User: The target is a VOC family protein from Actinomycetota.

Target sequence: MAIHHLQLWVPDLVRAEESWGWLLDRLGFTLARRWDDGLVWRKDGTGIVIEASPDMVPGMLHSRLRPGLNHVAFHVDGPDEVAAIVLEAADHGWAALPGDDRHPLPSDTSVAYLEDRDGFEVELIAPTDG

Starting nanobody, numbered sequentially along its chain: QVQLQESGGGLVQAGGSLRLSCAASGRTFSKYTMGWFRKAPGKEREFVAAISPDGVKKYYADSVKGRFAFSRDNAKNTVYLQMNSLKPEDTAVYYCVAVVVLRSARKGKEPLLYWGQGTQVTVSS

Structure prediction before any mutation:
Amino acid sequence: MAIHHLQLWVPDLVRAEESWGWLLDRLGFTLARRWDDGLVWRKDGTGIVIEASPDMVPGMLHSRLRPGLNHVAFHVDGPDEVAAIVLEAADHGWAALPGDDRHPLPSDTSVAYLEDRDGFEVELIAPTDG
Amino acid sequence: QVQLQESGGGLVQAGGSLRLSCAASGRTFSKYTMGWFRKAPGKEREFVAAISPDGVKKYYADSVKGRFAFSRDNAKNTVYLQMNSLKPEDTAVYYCVAVVVLRSARKGKEPLLYWGQGTQVTVSS
């Protein structure tokens, strides 16, 4: 795996655990560490860190429309599982986004996009059924 | 592209059963993951169940596991939600949904979800 971890700073750790924690668990990540200001989920050597850091600039909100992080994409085994996750996620602080034809997609893939209450966007990407 | 119509709602005593149906018009019904959501007064809309296109994989919210059973009949373009051991907390408008997962080379912005009009389920104590 080329990426060791991704660290996301969030304004509210409880809310982020409800959304990100559910999603990462559903995608097969395991909670690996918890401390006062953060959590780490791991899968196959890759970590996702969610932190309400005391070093964060007060009052700053995430926006995928600023230079920086637009979205994070996760592998899903198949299009049926993508669809199921989209439906389930509605109960866990994720809303489905419409597709965007400005994002080139690899051939033979199926995707869906989710946004949490803090504006973080996630792409679920799977091979199209063959 | 897909039109969905729910039926089978009604009034039932706690502990009773109802079977909801969702009929689809359109040529592509068998290609969609189908789901049910419900909306109770004063509550957010919540996930109930999902079923894969071939009917093999089924997913349930924890609140309904063991009581609700989702099935589909692709020859009739219909899905069914069997609701057993109903509780007053199950009272809601139930919506059928079809999921359109995006594929490469698609054009424009299309809805990810197609929703039915809803059917009322009322469970009296």

The structures are modelled, so every effect on binding is a prediction rather than a measurement.

The first round makes L102V and K109S in the binder's CDR3. Leu102 lies against target Gly99, Val111 and Tyr113 and shares a backbone hydrogen bond with Val111, while Lys109 grazes Gly99. Is predicted affinity enhanced?

Expert: No, diminished, and the variant cannot be placed reliably. The shorter valine may fit that surface poorly, but either substitution could be responsible. The starting design remains the incumbent.

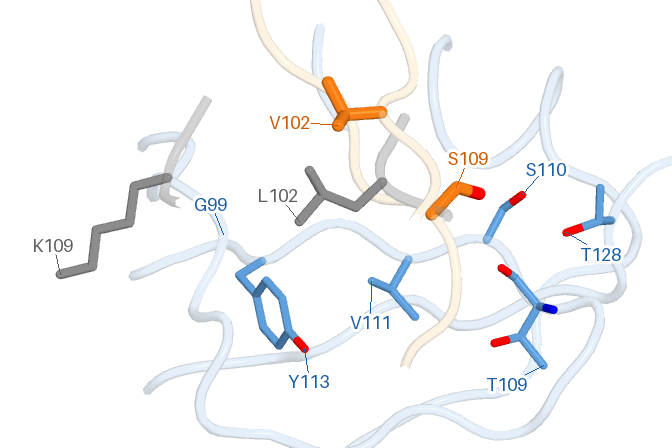
L102V and K109S on the earlier pose near target Gly99, Val111 and Tyr113, with old side chains gray, new ones orange and target residues blue. Here and below, any dashes link polar atoms that lie close in one sampled model; the text goes by what most predictions agree on, which may be fewer bonds.

User: In CDR2, Ser52 rests against target Asp80. Does S52Y make a weaker predicted binder?

Expert: Yes, much weaker, with no dependable binding mode. There is probably too little room beside Asp80 for an aromatic ring.

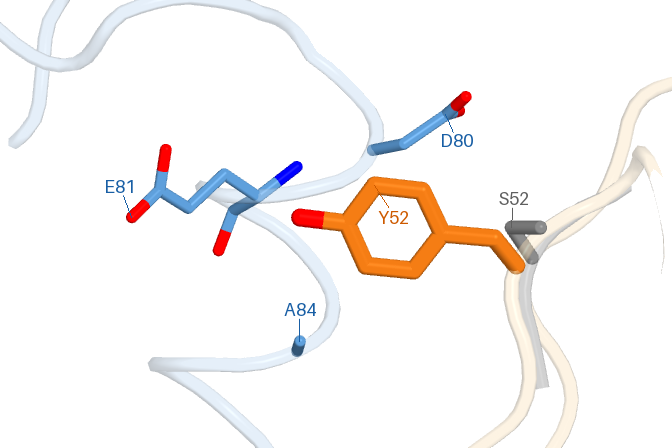
S52Y near target Asp80, Glu81 and Ala84.

User: Next come Y59F and V99K. Tyr59 in CDR2 hydrogen-bonds to target Glu81 and contacts Ala84, and Val99 in CDR3 covers target Ala83 and Leu87. Is this bad news for binding?

Expert: Yes, the prediction is worse and the pose uncertain. Phenylalanine lacks the hydroxyl, and lysine brings a charge to a nonpolar patch. Burying that charge could be costly, though the two effects are not separated.

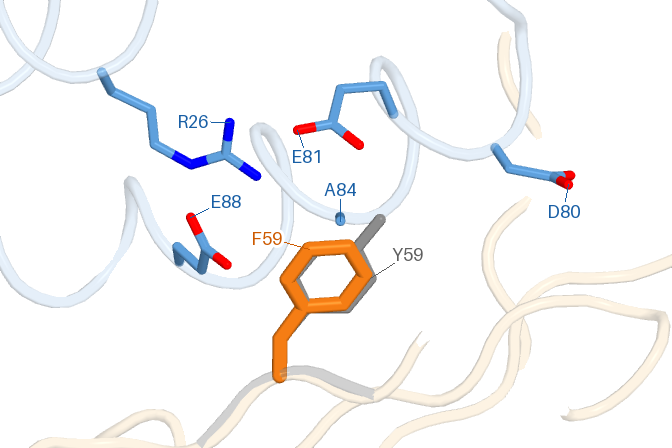
Y59F on the earlier pose, near target Glu81, Ala84 and Glu88.

User: Lys57 in CDR2 only brushes target Glu81, the hydrogen-bond partner of binder Tyr59. Which way does predicted binding move with K57Q and Y59A?

Expert: Downward, and no pose is convincing. Removing both a positive charge and a large side chain may leave too little facing this acidic part of the helix.

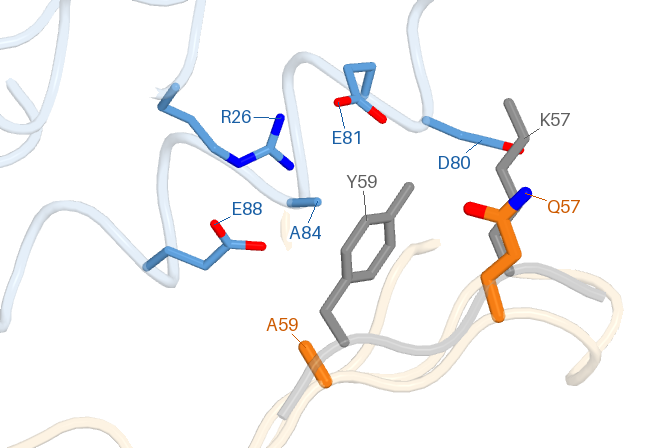
Y59A and K57Q near target Asp80, Glu81 and Ala84.

User: Y59I alone replaces the ring that lies on target Glu81 and Ala84. How does it compare with the incumbent?

Expert: It matches closely in the predictions, so the incumbent stays. Ile59 meets target Glu88 instead, and binder Ser52 loses contact with Asp80. The tyrosine's hydrogen bond appears dispensable, perhaps because the new contact compensates.

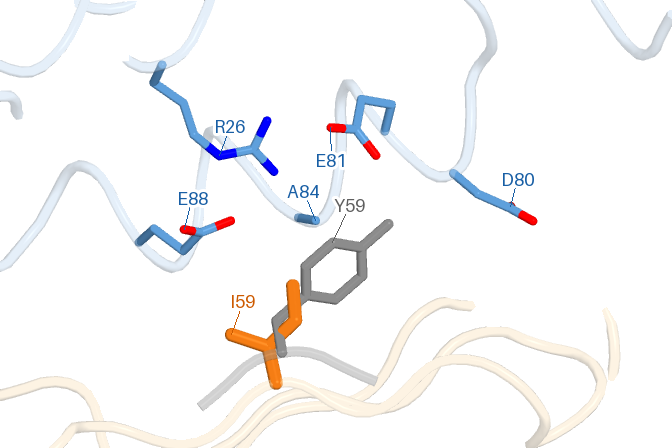
Y59I near target Glu81, Ala84 and Glu88.

User: Now Y59N joins V97M, R103S and S104F in CDR3. Tyr59 bonds to target Glu81, Val97 sits on Leu87, Arg103 skims Thr109 and Ser110, and Ser104 pairs with Thr109 backbone to backbone. What is the expected effect?

Expert: Binding is expected to fall sharply, and the placement becomes unreliable. Methionine or phenylalanine might crowd a close-fitting site, but no single substitution can be blamed.

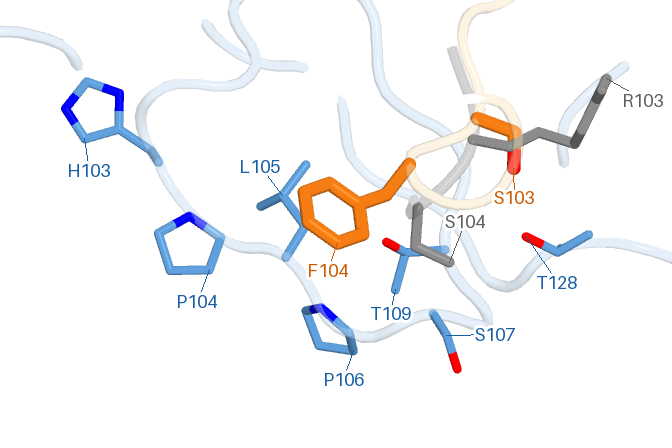
S104F and R103S near target Leu105, Ser107 and Thr109.

User: Y59K puts a flexible positive side chain where tyrosine meets target Glu81 and Ala84. Is predicted affinity enhanced?

Expert: No, comparable, and the tyrosine stays. Like isoleucine, Lys59 lies against target Glu88, and binder Ser52 leaves Asp80. Binder Ser104 gains a hydrogen bond to the backbone of target Thr109. No salt bridge appears at position 59, which seems to accept quite different side chains.

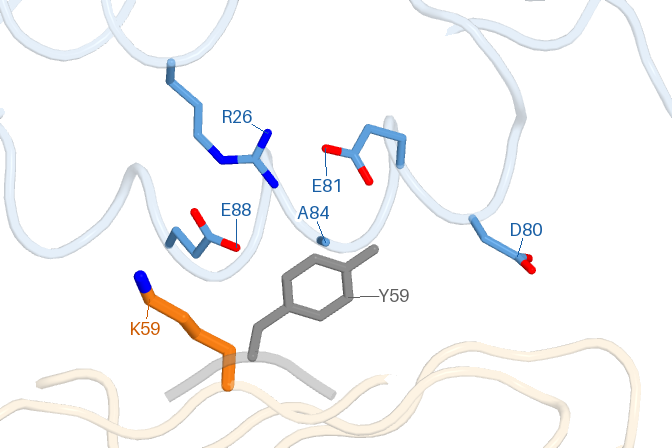
Y59K near target Glu81, Ala84 and Glu88.

User: Y59N returns with R106P, G108K and L112K in CDR3. Tyr59 bonds to target Glu81, Arg106 has no lasting contact, Gly108 grazes Asp101, and Leu112 covers Val86 and Ala96. Is the predicted binder weaker?

Expert: Yes, far weaker, without a trustworthy pose. Lys112 would put charge on a hydrophobic surface, while adding proline and removing glycine could distort the loop. Any of the substitutions may contribute.

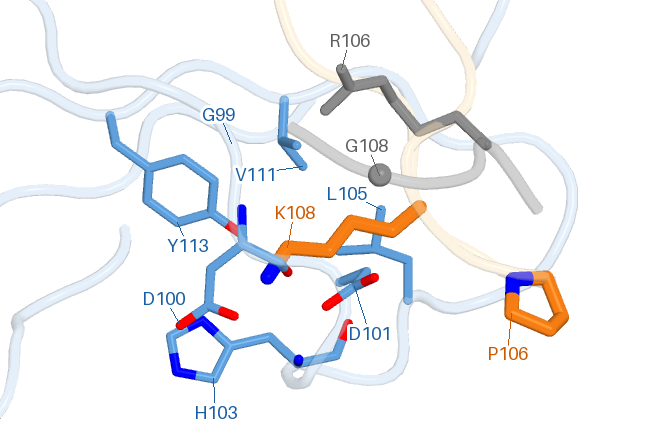
G108K and R106P on the earlier pose, near target Asp100, Asp101 and His103.

User: In CDR3, Val101 nestles among target Val82, Ala83, Ser110 and Val111, while Arg106 has no steady partner. Are V101I and R106S bad news?

Expert: No, they are predicted to be good news, and this becomes the incumbent. Ile101 keeps target Ala83, Ser110 and Val111 but loses Val82, and binder Leu102 leaves Tyr113. Ser106 has no steady partner either. Isoleucine may fill the site better, although the contacts do not explain the gain.

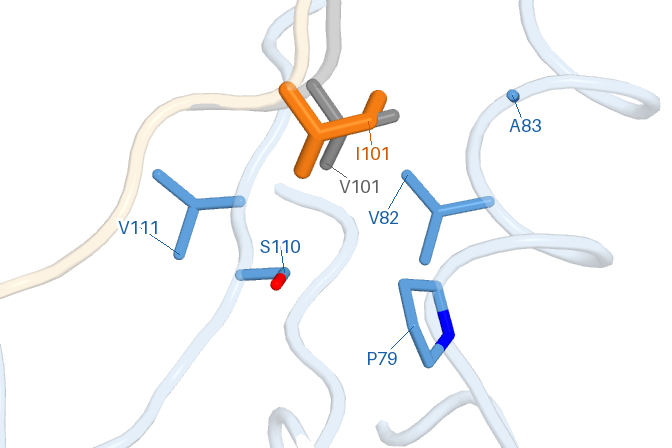
V101I near target Val82, Ala83, Ser110 and Val111.

User: On that design, Arg103 lightly touches target Leu105, Thr109 and Thr128, and Lys109 brushes Gly99 and Asp100. Which way does binding move with R103S and K109P?

Expert: Upward in the predictions, so both carry forward. Ser103 stays at the fringe, Pro109 skims target Pro98, Gly99 and Asp101, and binder Ile101 trades Val111 for Val82. Proline may stiffen CDR3, or the loop may benefit from shedding long charged side chains that make little contact.

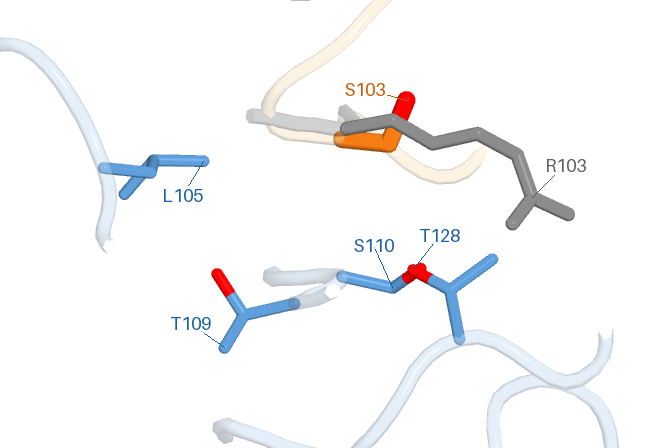
R103S near target Leu105, Thr109, Ser110 and Thr128.

User: Pro109 has those light contacts, and binder Leu112 now just reaches target Ala96 and Leu97. How do P109G and L112Y compare with the incumbent?

Expert: The variant falls short in predicted affinity. Tyr112 does settle against target Ala96, Leu97 and Ala112 and hydrogen-bonds to the backbone of Leu97 and Tyr113, while Gly109 only grazes Gly99. Glycine's flexibility might outweigh the added contacts, but the tyrosine could carry its own cost.

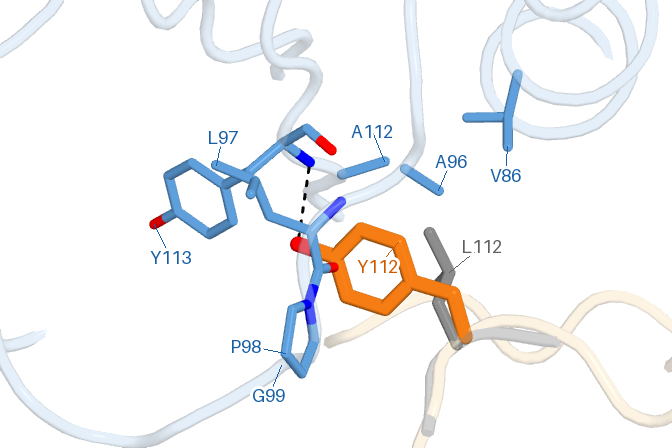
L112Y near target Ala96, Leu97, Ala112 and Tyr113.

User: Binder Lys57 makes glancing contact with target Asp80. What is the expected effect of K57R?

Expert: It is expected to diminish binding. Arg57 merely brushes target Glu81 and forms no salt bridge. Keeping the charge is apparently not enough, though such faint contacts reveal little about why.

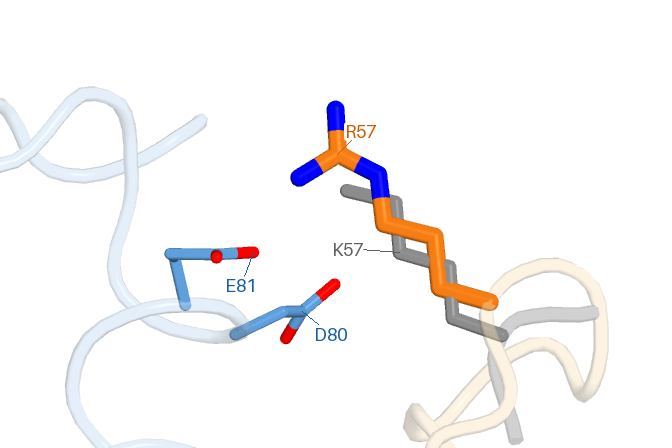
K57R near target Asp80 and Glu81.

User: In CDR3, Leu102 lies on target Gly99 and Val111, with a backbone bond to the latter, and Glu110 skims Pro98 and Gly99. Do L102W and E110R enhance predicted affinity?

Expert: No, it is comparable, and neither is kept. Trp102 retains those contacts and adds target Asp100, Arg110 forms a backbone hydrogen bond with Gly99, and binder Leu112 picks up target Ala112. This edge seems to have room for bulk without clearly rewarding it.

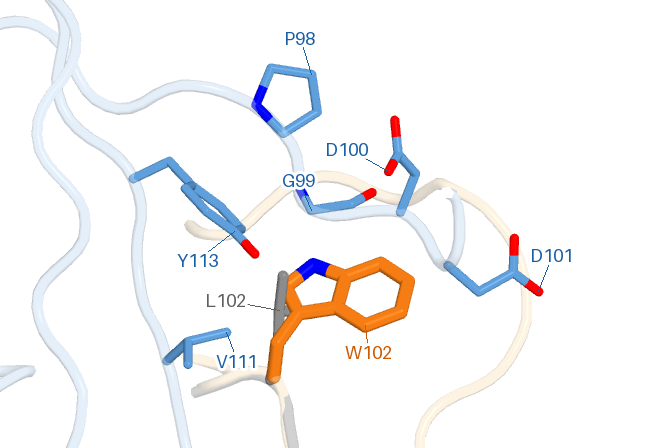
L102W near target Gly99, Asp100 and Val111.

User: Next are T28G and T33V in CDR1, P53S in CDR2 and I101F in CDR3. Thr28 has no stable contact, Thr33 rests on target Ala83, Pro53 grazes Asp80, and Ile101 meets Val82, Ala83 and Ser110. Is the predicted binder weaker?

Expert: No, stronger, and it becomes the incumbent in a shifted pose. Val33 covers target Asp80 and Ala83, Ser53 hydrogen-bonds to Asp80 through both backbone and side chain, and Phe101 extends to Pro79. Gly28 stays out of contact.

Binder Lys57 gains a salt bridge with target Glu81, Tyr59 reaches Glu88, and Pro109 meets Leu105. Meanwhile, binder Leu102 and Ser104 lose their hydrogen bonds to the target's backbone. A better fit around the start of the helix plausibly outweighs those losses, but the credit belongs to the whole set.

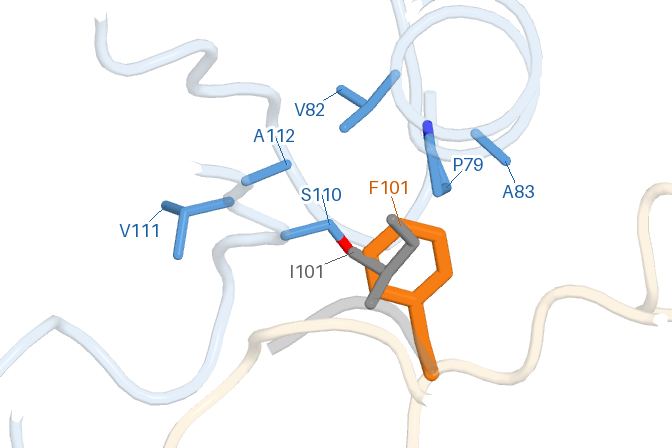
I101F near target Pro79, Val82, Ala83 and Ser110.

User: S53N changes the serine that now bonds to target Asp80. Is that bad news?

Expert: Yes, predicted binding drops. Asn53 keeps the backbone bond and leans on Asp80, but the side-chain bond is gone. Binder Lys107 gains a salt bridge with target Asp101, and Pro109 swaps its packing against Leu105 and Val111 for a backbone bond to Val111. Serine's short hydroxyl probably suits the carboxylate's position better.

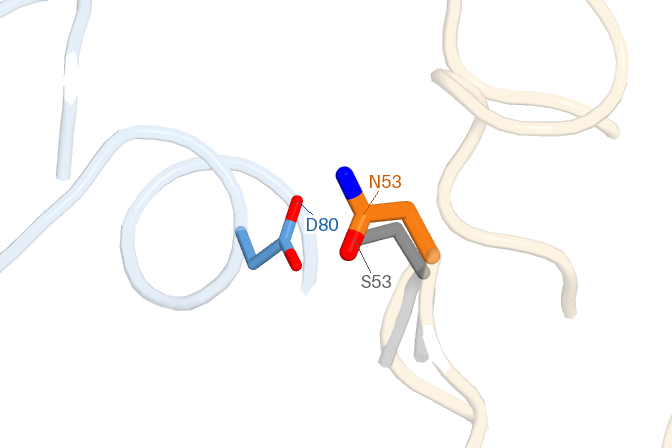
S53N beside target Asp80.

User: In the incumbent, Lys107 of CDR3 has no persistent target contact. Which way does binding move with K107E?

Expert: Upward, by prediction, making this the incumbent. Glu107 has no steady contact either. Binder Phe101 gains target Val111 and Leu102 gains Gly99 and Asp101, while Tyr59 leaves Glu88 and Pro109 leaves Leu105 and Val111. The effect looks indirect, perhaps because the reversed charge changes how the loop settles.

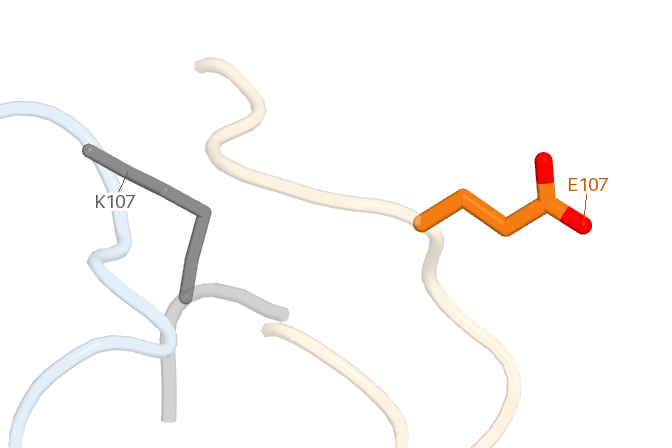
K107E, with the old binder laid onto the new pose and no target residue close enough to draw.

User: Gly35 in CDR1 just touches target Leu87, and binder Leu112 lies against target Val86 and Ala112. How do G35D and L112Y compare with the incumbent?

Expert: They fall short in the predictions, and the binder adopts a different pose. Asp35 finds no steady partner, while Tyr112 hydrogen-bonds to target Asp80 and rests on Ala83. A carboxylate beside Leu87 may disrupt the nonpolar interface, though the tyrosine could also drive the move.

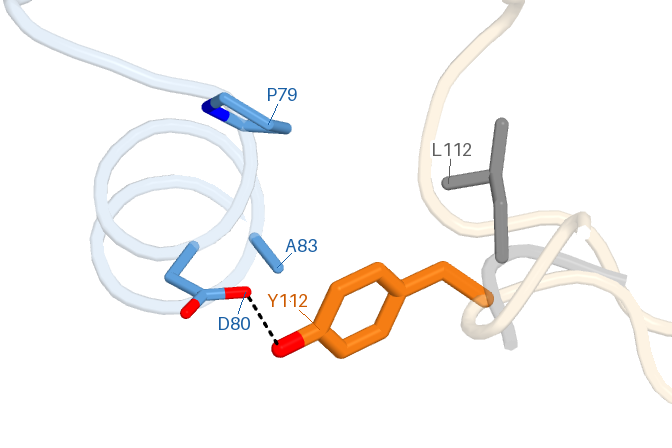
L112Y, with the old binder laid onto the new pose, near target Pro79, Asp80 and Ala83.

User: Which design is best overall, and what does this target want?

Expert: The best is the incumbent established by K107E, with a confidently modelled interface and far better predicted binding than the start. It carries T28G, T33V, P53S, V101F, R103S, R106S, K107E and K109P.

Its sequence: QVQLQESGGGLVQAGGSLRLSCAASGRGFSKYVMGWFRKAPGKEREFVAAISSDGVKKYYADSVKGRFAFSRDNAKNTVYLQMNSLKPEDTAVYYCVAVVFLSSASEGPEPLLYWGQGTQVTVSS

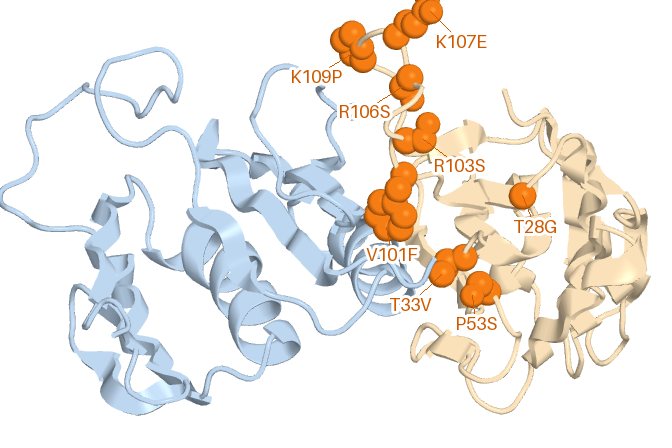
The final complex, with the target pale blue, the binder pale orange and side chains that differ from the start as orange spheres.

The predictions favor nonpolar coverage of the target helix around Val82, Ala83, Val86 and Leu87. Binder Val33, Val97, Val99, Phe101 and Leu112 supply it, together with framework Phe37 and Phe47, which are never varied. Phe101 bridges the helix and the strand at target Ser110 and Val111, while binder Leu102 covers the target loop from Gly99 to Asp101.

At the helix's acidic start, they favor small serines at binder positions 52 and 53 facing Asp80, and lysine at 57 facing Glu81. Position 59 tolerates tyrosine, isoleucine or lysine. They also favor CDR3 variants with serine at 103 and 106, glutamate at 107 and proline at 109, in place of basic residues with little target contact.

The clearest things to avoid are tyrosine at 52, asparagine at 53 and arginine at 57, each predicted to weaken binding on its own. Charge at 35, 99 or 112 and tyrosine at 112 also look unfavorable, although that evidence comes only from combined substitutions.